Student: What is the target, and where does the binder sit?

Tutor: It is a CYTH domain-containing protein from Erysipelotrichaceae. The site spans several strands, a neighbouring helix and nearby loops.

Student: The target sequence is: MLNNQERELKVLLTREQYEKLLNSYDFNSPVLQKNTYYDSADEELKNKKIGLRIRMIGNQNILTVKKPKDAITKYEYEFPISDESISIENLHPSERDHLESIIHVDQPVYPTVVFETVRYNLQTQDATISLDQTDFDGHRDYELEYEYLEDHDGISKLNEFLKPIGIQYEKNGPSKLARAFQYKNQDKENL

The starting minibinder, 64 residues long, is: MMTKEQELDWLIKYSEKYDVDDALYKAALRAYNRMEQSGSPAADADWQRLLFEVREEVKRKERQ

Computed backbone of the complex, before any changes:
Amino acid sequence: MLNNQERELKVLLTREQYEKLLNSYDFNSPVLQKNTYYDSADEELKNKKIGLRIRMIGNQNILTVKKPKDAITKYEYEFPISDESISIENLHPSERDHLESIIHVDQPVYPTVVFETVRYNLQTQDATISLDQTDFDGHRDYELEYEYLEDHDGISKLNEFLKPIGIQYEKNGPSKLARAFQYKNQDKENL
Amino acid sequence: MMTKEQELDWLIKYSEKYDVDDALYKAALRAYNRMEQSGSPAADADWQRLLFEVREEVKRKERQ
Repeated sequence: MLNNQERELKVLLTREQYEKLLNSYDFNSPVLQKNTYYDSADEELKNKKIGLRIRMIGNQNILTVKKPKDAITKYEYEFPISDESISIENLHPSERDHLESIIHVDQPVYPTVVFETVRYNLQTQDATISLDQTDFDGHRDYELEYEYLEDHDGISKLNEFLKPIGIQYEKNGPSKLARAFQYKNQDKENL
Repeated sequence: MMTKEQELDWLIKYSEKYDVDDALYKAALRAYNRMEQSGSPAADADWQRLLFEVREEVKRKERQ
């Protein structure tokens, strides 16, 4: 991942496809992540297609800002924050200064969506492959992410990896953030 | 003796295979996360208790 860029191919999976892939390859031990996304009341970041989150993994908290670039690429800025900094409101002054150096938001931000992901990783010479089960509070889905470590024919390599489940990569679908909002809106309609 | 990472892996795979009750599964995942965050003996005990409950449900479903 050069120059704060993340390039990845994403494939949504059924539960059965997820299970088949998980059992077909020797993935590393799973990691549990909790993701909290933030935005202003007037959705300033969403309107700019910017993602702001705090990701909790084990005893680490990581602040991430993602800015759009193209269909499979985003600019990604990450830095570790104190384990006391469990929310944007609780950032230490130095952490807040660091965030301000990456983005500017006119209005206060607050949590918008929260979701928990169990992630299995497998690293090849050219890519990191993540197999994700994500819980969106009453909704669960499954996804494979193929993240480039260097430039190569990633679609061909991904299609080889997908052979056990008999599908091919077509295009990236909506992000986990986008799906979290989709599920939240569905729940409102069913009340 | 399984490592904590191996216990989590077991939880994921067996809960999927045996369709373990979703509320119990989520409670176990959250207990794992609290154990990783705090590292306290109380959090570890809570994780082990919930993991045991999942194991008992798996045993019951195996007999069905």

How do they meet?

Tutor: Binder helices 1 and 2 lie across target V118 and Y120, with salt bridges to target R15, E116, D135 and R140 around them. Every structure and binding outcome here is computed rather than measured.

Student: The first step changes the binder's E to H at position 5, I to F at position 12 and S to R at position 15, all in helix 1. E5 rests on target S29, I12 on target V118 and Y120, and S15 grazes target R15.

Tutor: Predicted binding is far weaker, with no reliable placement of the binder. Phenylalanine may crowd the strands, but the three effects can't be separated.

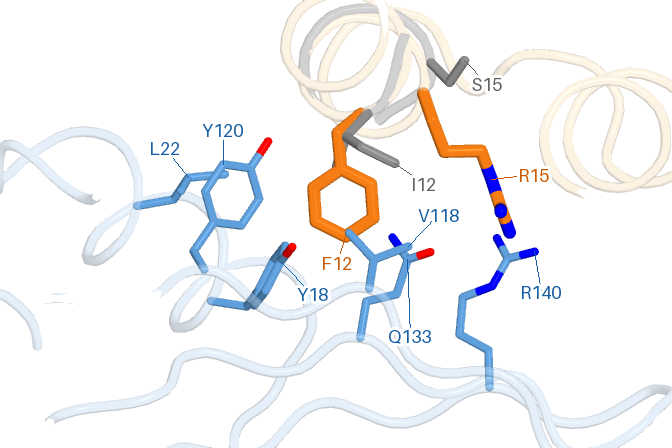
I to F at position 12 and S to R at position 15, overlaid on the earlier pose near target V118 and Y120, with old side chains gray, new ones orange and target residues blue. The close-ups each come from a single predicted structure, whose polar contacts are dashed; the text counts only contacts that most of the models share.

Student: What about K to R at position 13, L to F at position 29 and R to K at position 30? The originals meet target L22, V118 and E116, respectively.

Tutor: Predicted binding is reduced. The pose is too uncertain to show why.

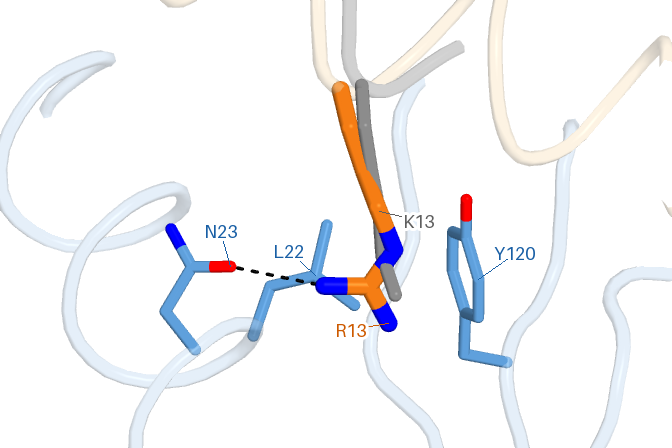
K to R at position 13, beside target L22, N23 and Y120.

Student: And Y to M at position 25, in helix 2? The tyrosine lies against target Q133 and R140, hydrogen-bonding to the former.

Tutor: That greatly weakens predicted binding, and no dependable pose emerges. Methionine lacks both the ring and the hydroxyl, which probably anchor this helix.

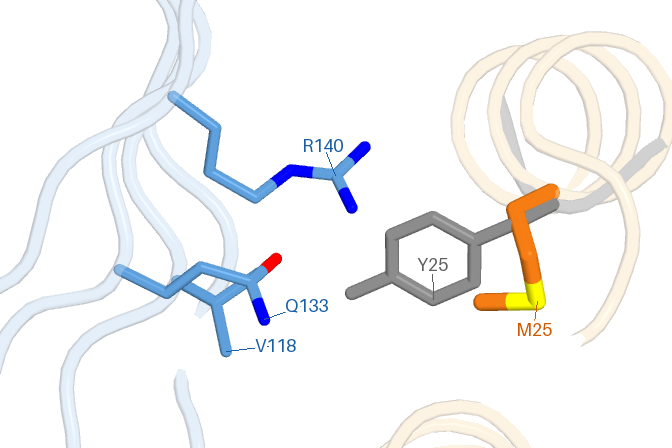
Y to M at position 25, overlaid on the earlier pose near target V118, Q133 and R140.

Student: Next is I to V at position 12, where isoleucine touches target V118 and Y120.

Tutor: Predicted binding is much stronger, and this becomes the current lead. Valine keeps the contact with target V118. Binder L8 gains target V31, binder K13 gains target Y120, and binder E16 forms a salt bridge with target R140, though binder E5 and D9 lose some packing. Being one carbon smaller may let helix 1 settle better.

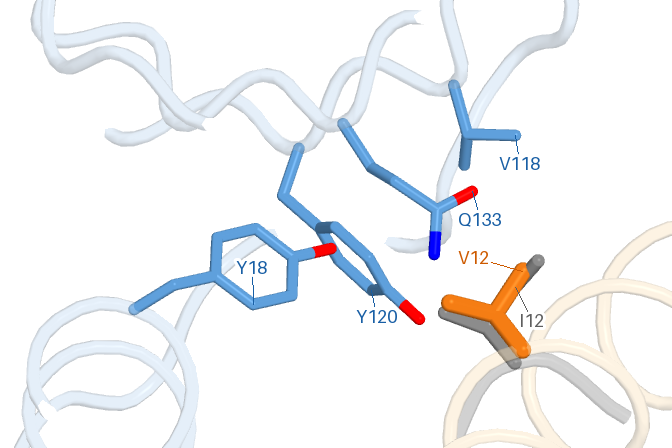
I to V at position 12, among target Y18, V118, Y120 and Q133.

Student: How does K to E at position 17 fare? This helix 1 lysine only brushes target R15 and E19.

Tutor: Predicted binding falls sharply. Glutamate brushes the same pair, while binder E16 loses its bridge to target R140. Perhaps a positive charge is useful near target E19.

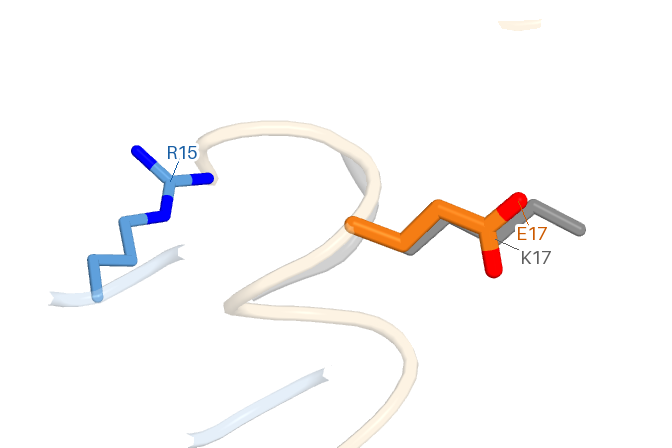
K to E at position 17, near target R15.

Student: What of L to K at position 29? In the current lead, this helix 2 leucine covers target L32 and V118.

Tutor: Much weaker binding is predicted, without a trustworthy pose. Putting a charge on that hydrophobic patch is likely costly.

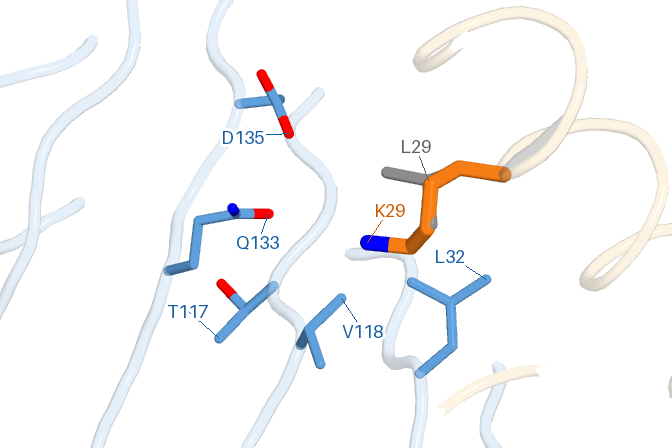
L to K at position 29, overlaid on the earlier pose near target L32 and V118.

Student: Then comes F to A at position 52, in helix 3, which has no consistent target contact.

Tutor: Predicted binding is improved, so A52 joins V12 in the current lead. Alanine has no lasting contact either, so the contacts don't explain the gain.

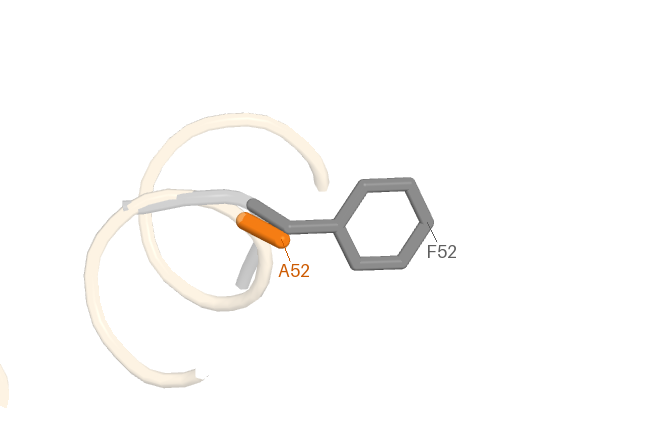
F to A at position 52, with no target residue close enough to draw.

Student: What happens with K to W at position 17, the lysine skimming target R15 and E19?

Tutor: Predicted binding is greatly reduced. Tryptophan makes the same faint contacts, and binder K26 now leans on target D135. Both replacements at 17 remove a positive charge, which may matter, although the contacts say little about so large a loss.

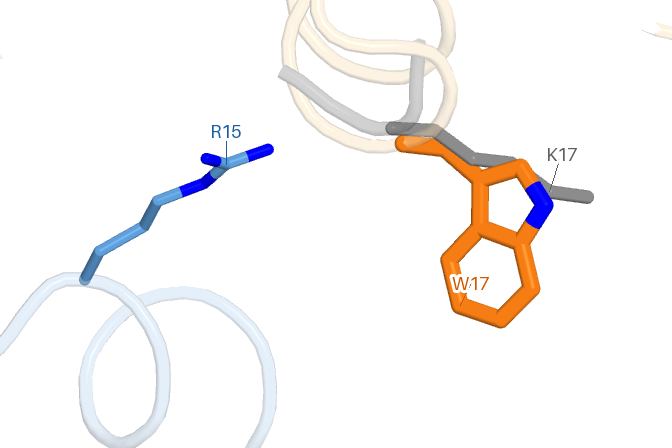
K to W at position 17, near target R15.

Student: This step combines E to L at position 16, K to R at position 26 and N to Q at position 33. E16 forms salt bridges with target R15 and R140 and hydrogen bonds with target Q133 and Y142, but sits near target E19. In helix 2, K26 pairs with target D137 and N33 touches target K34.

Tutor: Together they strengthen predicted binding, and all three enter the current lead. L16 keeps a backbone hydrogen bond with target R15 and nestles against target R15, Y18 and E19. R26 sits near the like-charged target R140, and Q33 still touches target K34. Binder D9 and V12 gain packing on target Y120, while binder R30 and Q37 lose their bonds to target E116 and G58. Leucine's packing and relief of repulsion may outweigh the lost polar bonds, but no change is tested alone.

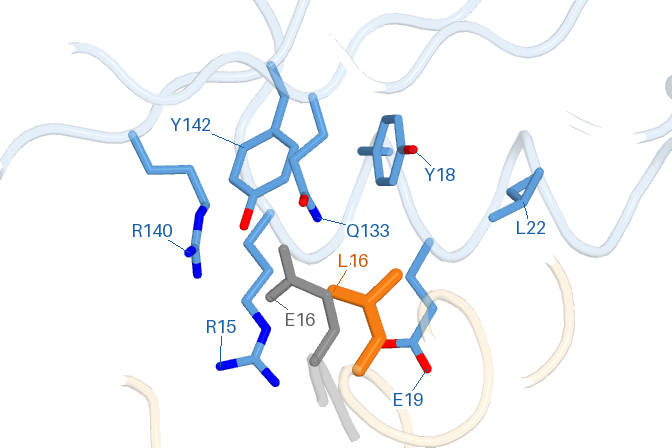
E to L at position 16, among target R15, Y18, E19, R140 and Y142.

Student: How about E to K at position 5, A to I at position 42 and R to E at position 55? E5 grazes target S29 and P30; the others, in helix 3, make no regular target contact.

Tutor: Predicted binding is essentially unchanged, and the current lead stays. K5 rests on target S29, while I42 and E55 remain off the interface.

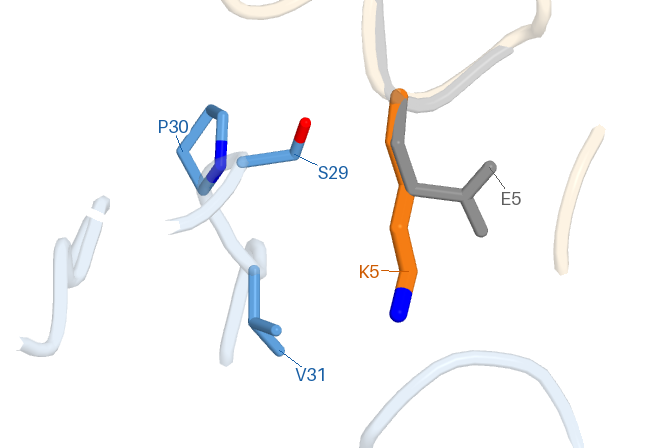
E to K at position 5, beside target S29, P30 and V31.

Student: And L to F at position 29 alone, where leucine sits on target V118?

Tutor: Predicted binding is weaker. Phenylalanine touches the same residue, so leucine's smaller, branched shape probably fits better.

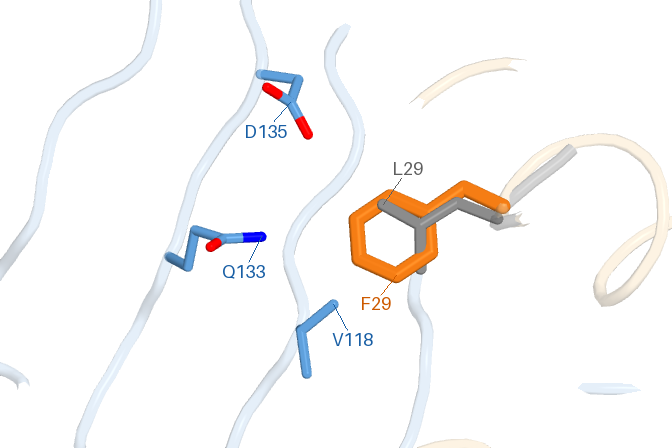
L to F at position 29, near target V118, Q133 and D135.

Student: Next are E to K at position 5, Y to K at position 32 and Q to M at position 37. E5 skims target S29 and P30, while Y32 and Q37, in helix 2, contact target L32 and M56.

Tutor: The combination reduces predicted binding. The new residues touch target S29, L32 and M56, respectively. Binder R30 regains its bridge to target E116, but binder D9 and E36 lose packing on target Y120 and G58. Lysine may cover target L32 less well than a ring does, though that isn't isolated.

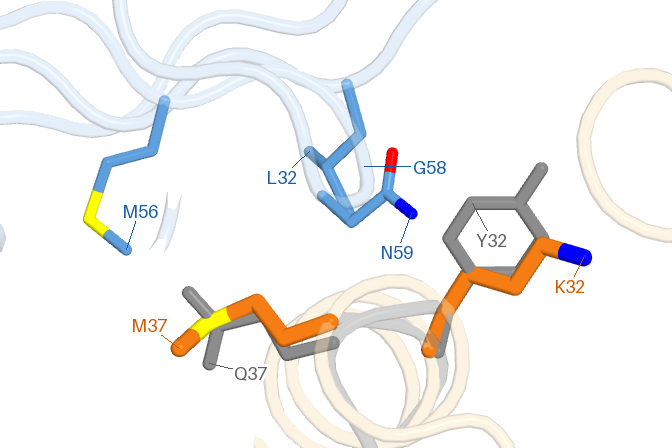
Q to M at position 37 and Y to K at position 32, near target L32, M56 and G58.

Student: What does K to F at position 13 do? The lysine lies against target L22 and Y120.

Tutor: Predicted binding drops steeply, leaving no convincing pose. A rigid ring may fit poorly where a flexible chain spans two target residues.

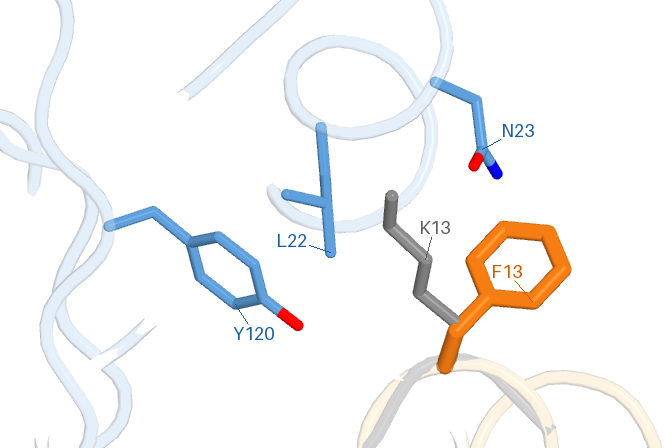
K to F at position 13, overlaid on the earlier pose near target L22, N23 and Y120.

Student: Consider E to N at position 5, V to E at position 12 and E to D at position 36. E5 brushes target S29 and P30, V12 contacts target V118 and Y120, and E36 meets target G58.

Tutor: Far weaker binding is predicted, in a different pose. E12 touches target P30 and hydrogen-bonds to target Y120, while N5 and D36 hold no stable contact. A charge at the hydrophobic centre plausibly displaces the binder, though the other changes may contribute.

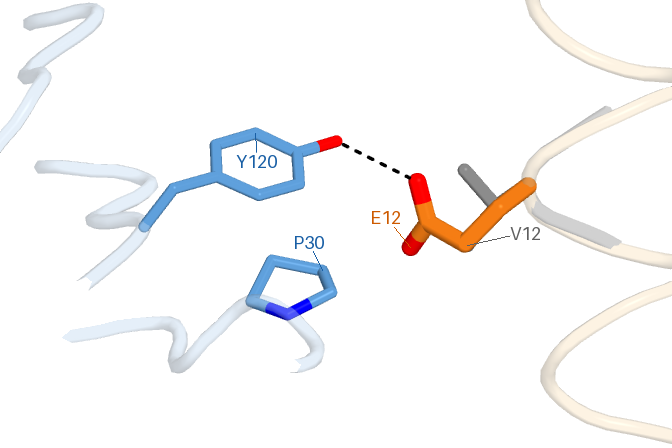
V to E at position 12, with the old binder overlaid on the new pose near target P30 and Y120.

Student: And K to W at position 13, replacing the lysine on target L22 and Y120?

Tutor: Predicted binding is reduced. Tryptophan contacts target L22 and N23 but misses Y120. Binder Q37 regains its hydrogen bond to target G58, while binder D22 approaches the like-charged target D135. Again, a ring seems a poor substitute for lysine.

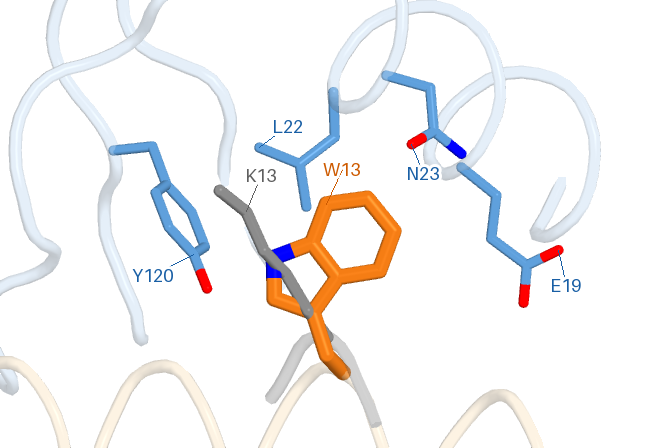
K to W at position 13, beside target L22, N23 and Y120.

Student: What about D to Y at position 22, L to W at position 29 and E to Y at position 36? Along helix 2, D22 forms a salt bridge with target R140, L29 touches target V118 and E36 touches target G58.

Tutor: Predicted binding comes out weaker. Y22 hydrogen-bonds to target D135 and packs around it, W29 spreads over target L32, V118 and D135, and Y36 keeps target G58. Binder R26 also pairs with target D135. However, target R140 loses both its salt bridge and its packing with binder Y25, which may outweigh the additions.

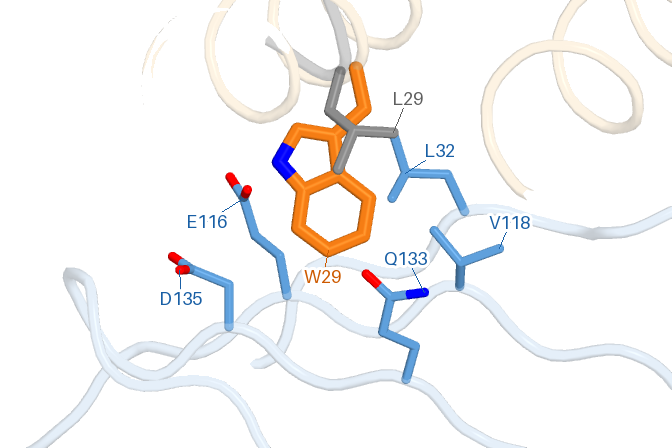
L to W at position 29, near target L32, V118 and D135.

Student: How does V to Y at position 12 fare, given valine's contacts with target V118 and Y120?

Tutor: Predicted binding is much reduced. Tyrosine keeps both and hydrogen-bonds to target Y18 and Q133, but binder Y25 loses its packing on target Q133. The large ring probably crowds that neighbour.

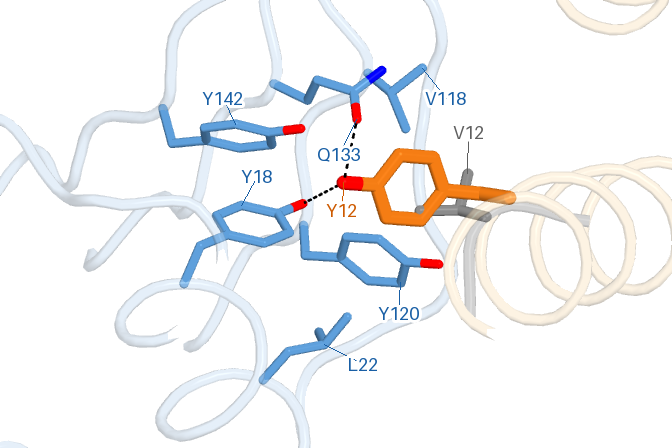
V to Y at position 12, among target Y18, V118, Y120 and Q133.

Student: Which design is best overall?

Tutor: The one carrying V12, L16, R26, Q33 and A52. Its interface is modelled with confidence, and its predicted binding is far stronger than the start's.

Its sequence is: MMTKEQELDWLVKYSLKYDVDDALYRAALRAYQRMEQSGSPAADADWQRLLAEVREEVKRKERQ

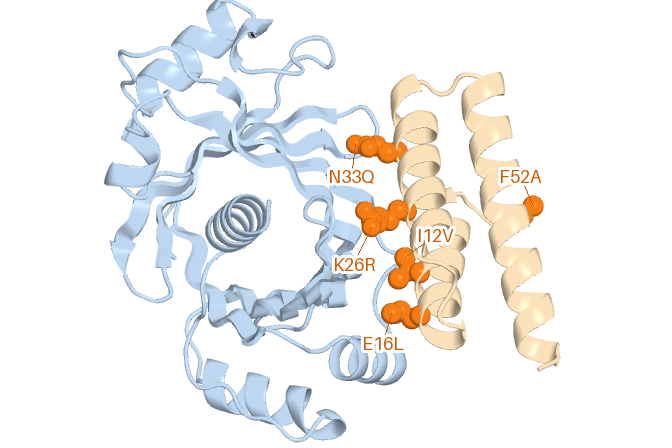
The whole final complex, with the target pale blue, the binder pale orange and side chains that differ from the start as orange spheres.

Student: So what does this target want from a binder?

Tutor: The predictions favor compact hydrophobic side chains over the strands: valine at 12 on target V118 and Y120, and leucine at 29 on target V118. Around these, they favor tyrosine at 25 against target Q133 and R140, and lysines at 13 and 17 beside the target helix. Leucine at 16 against that helix is favored as part of a set with binder R26 and Q33, and alanine at 52 helps for unclear reasons.

They argue against aromatic rings at 12, 13, 17 and 29, charges on the central hydrophobic patch, and charge reversal at 17. Bigger side chains can add contacts here and still weaken predicted binding.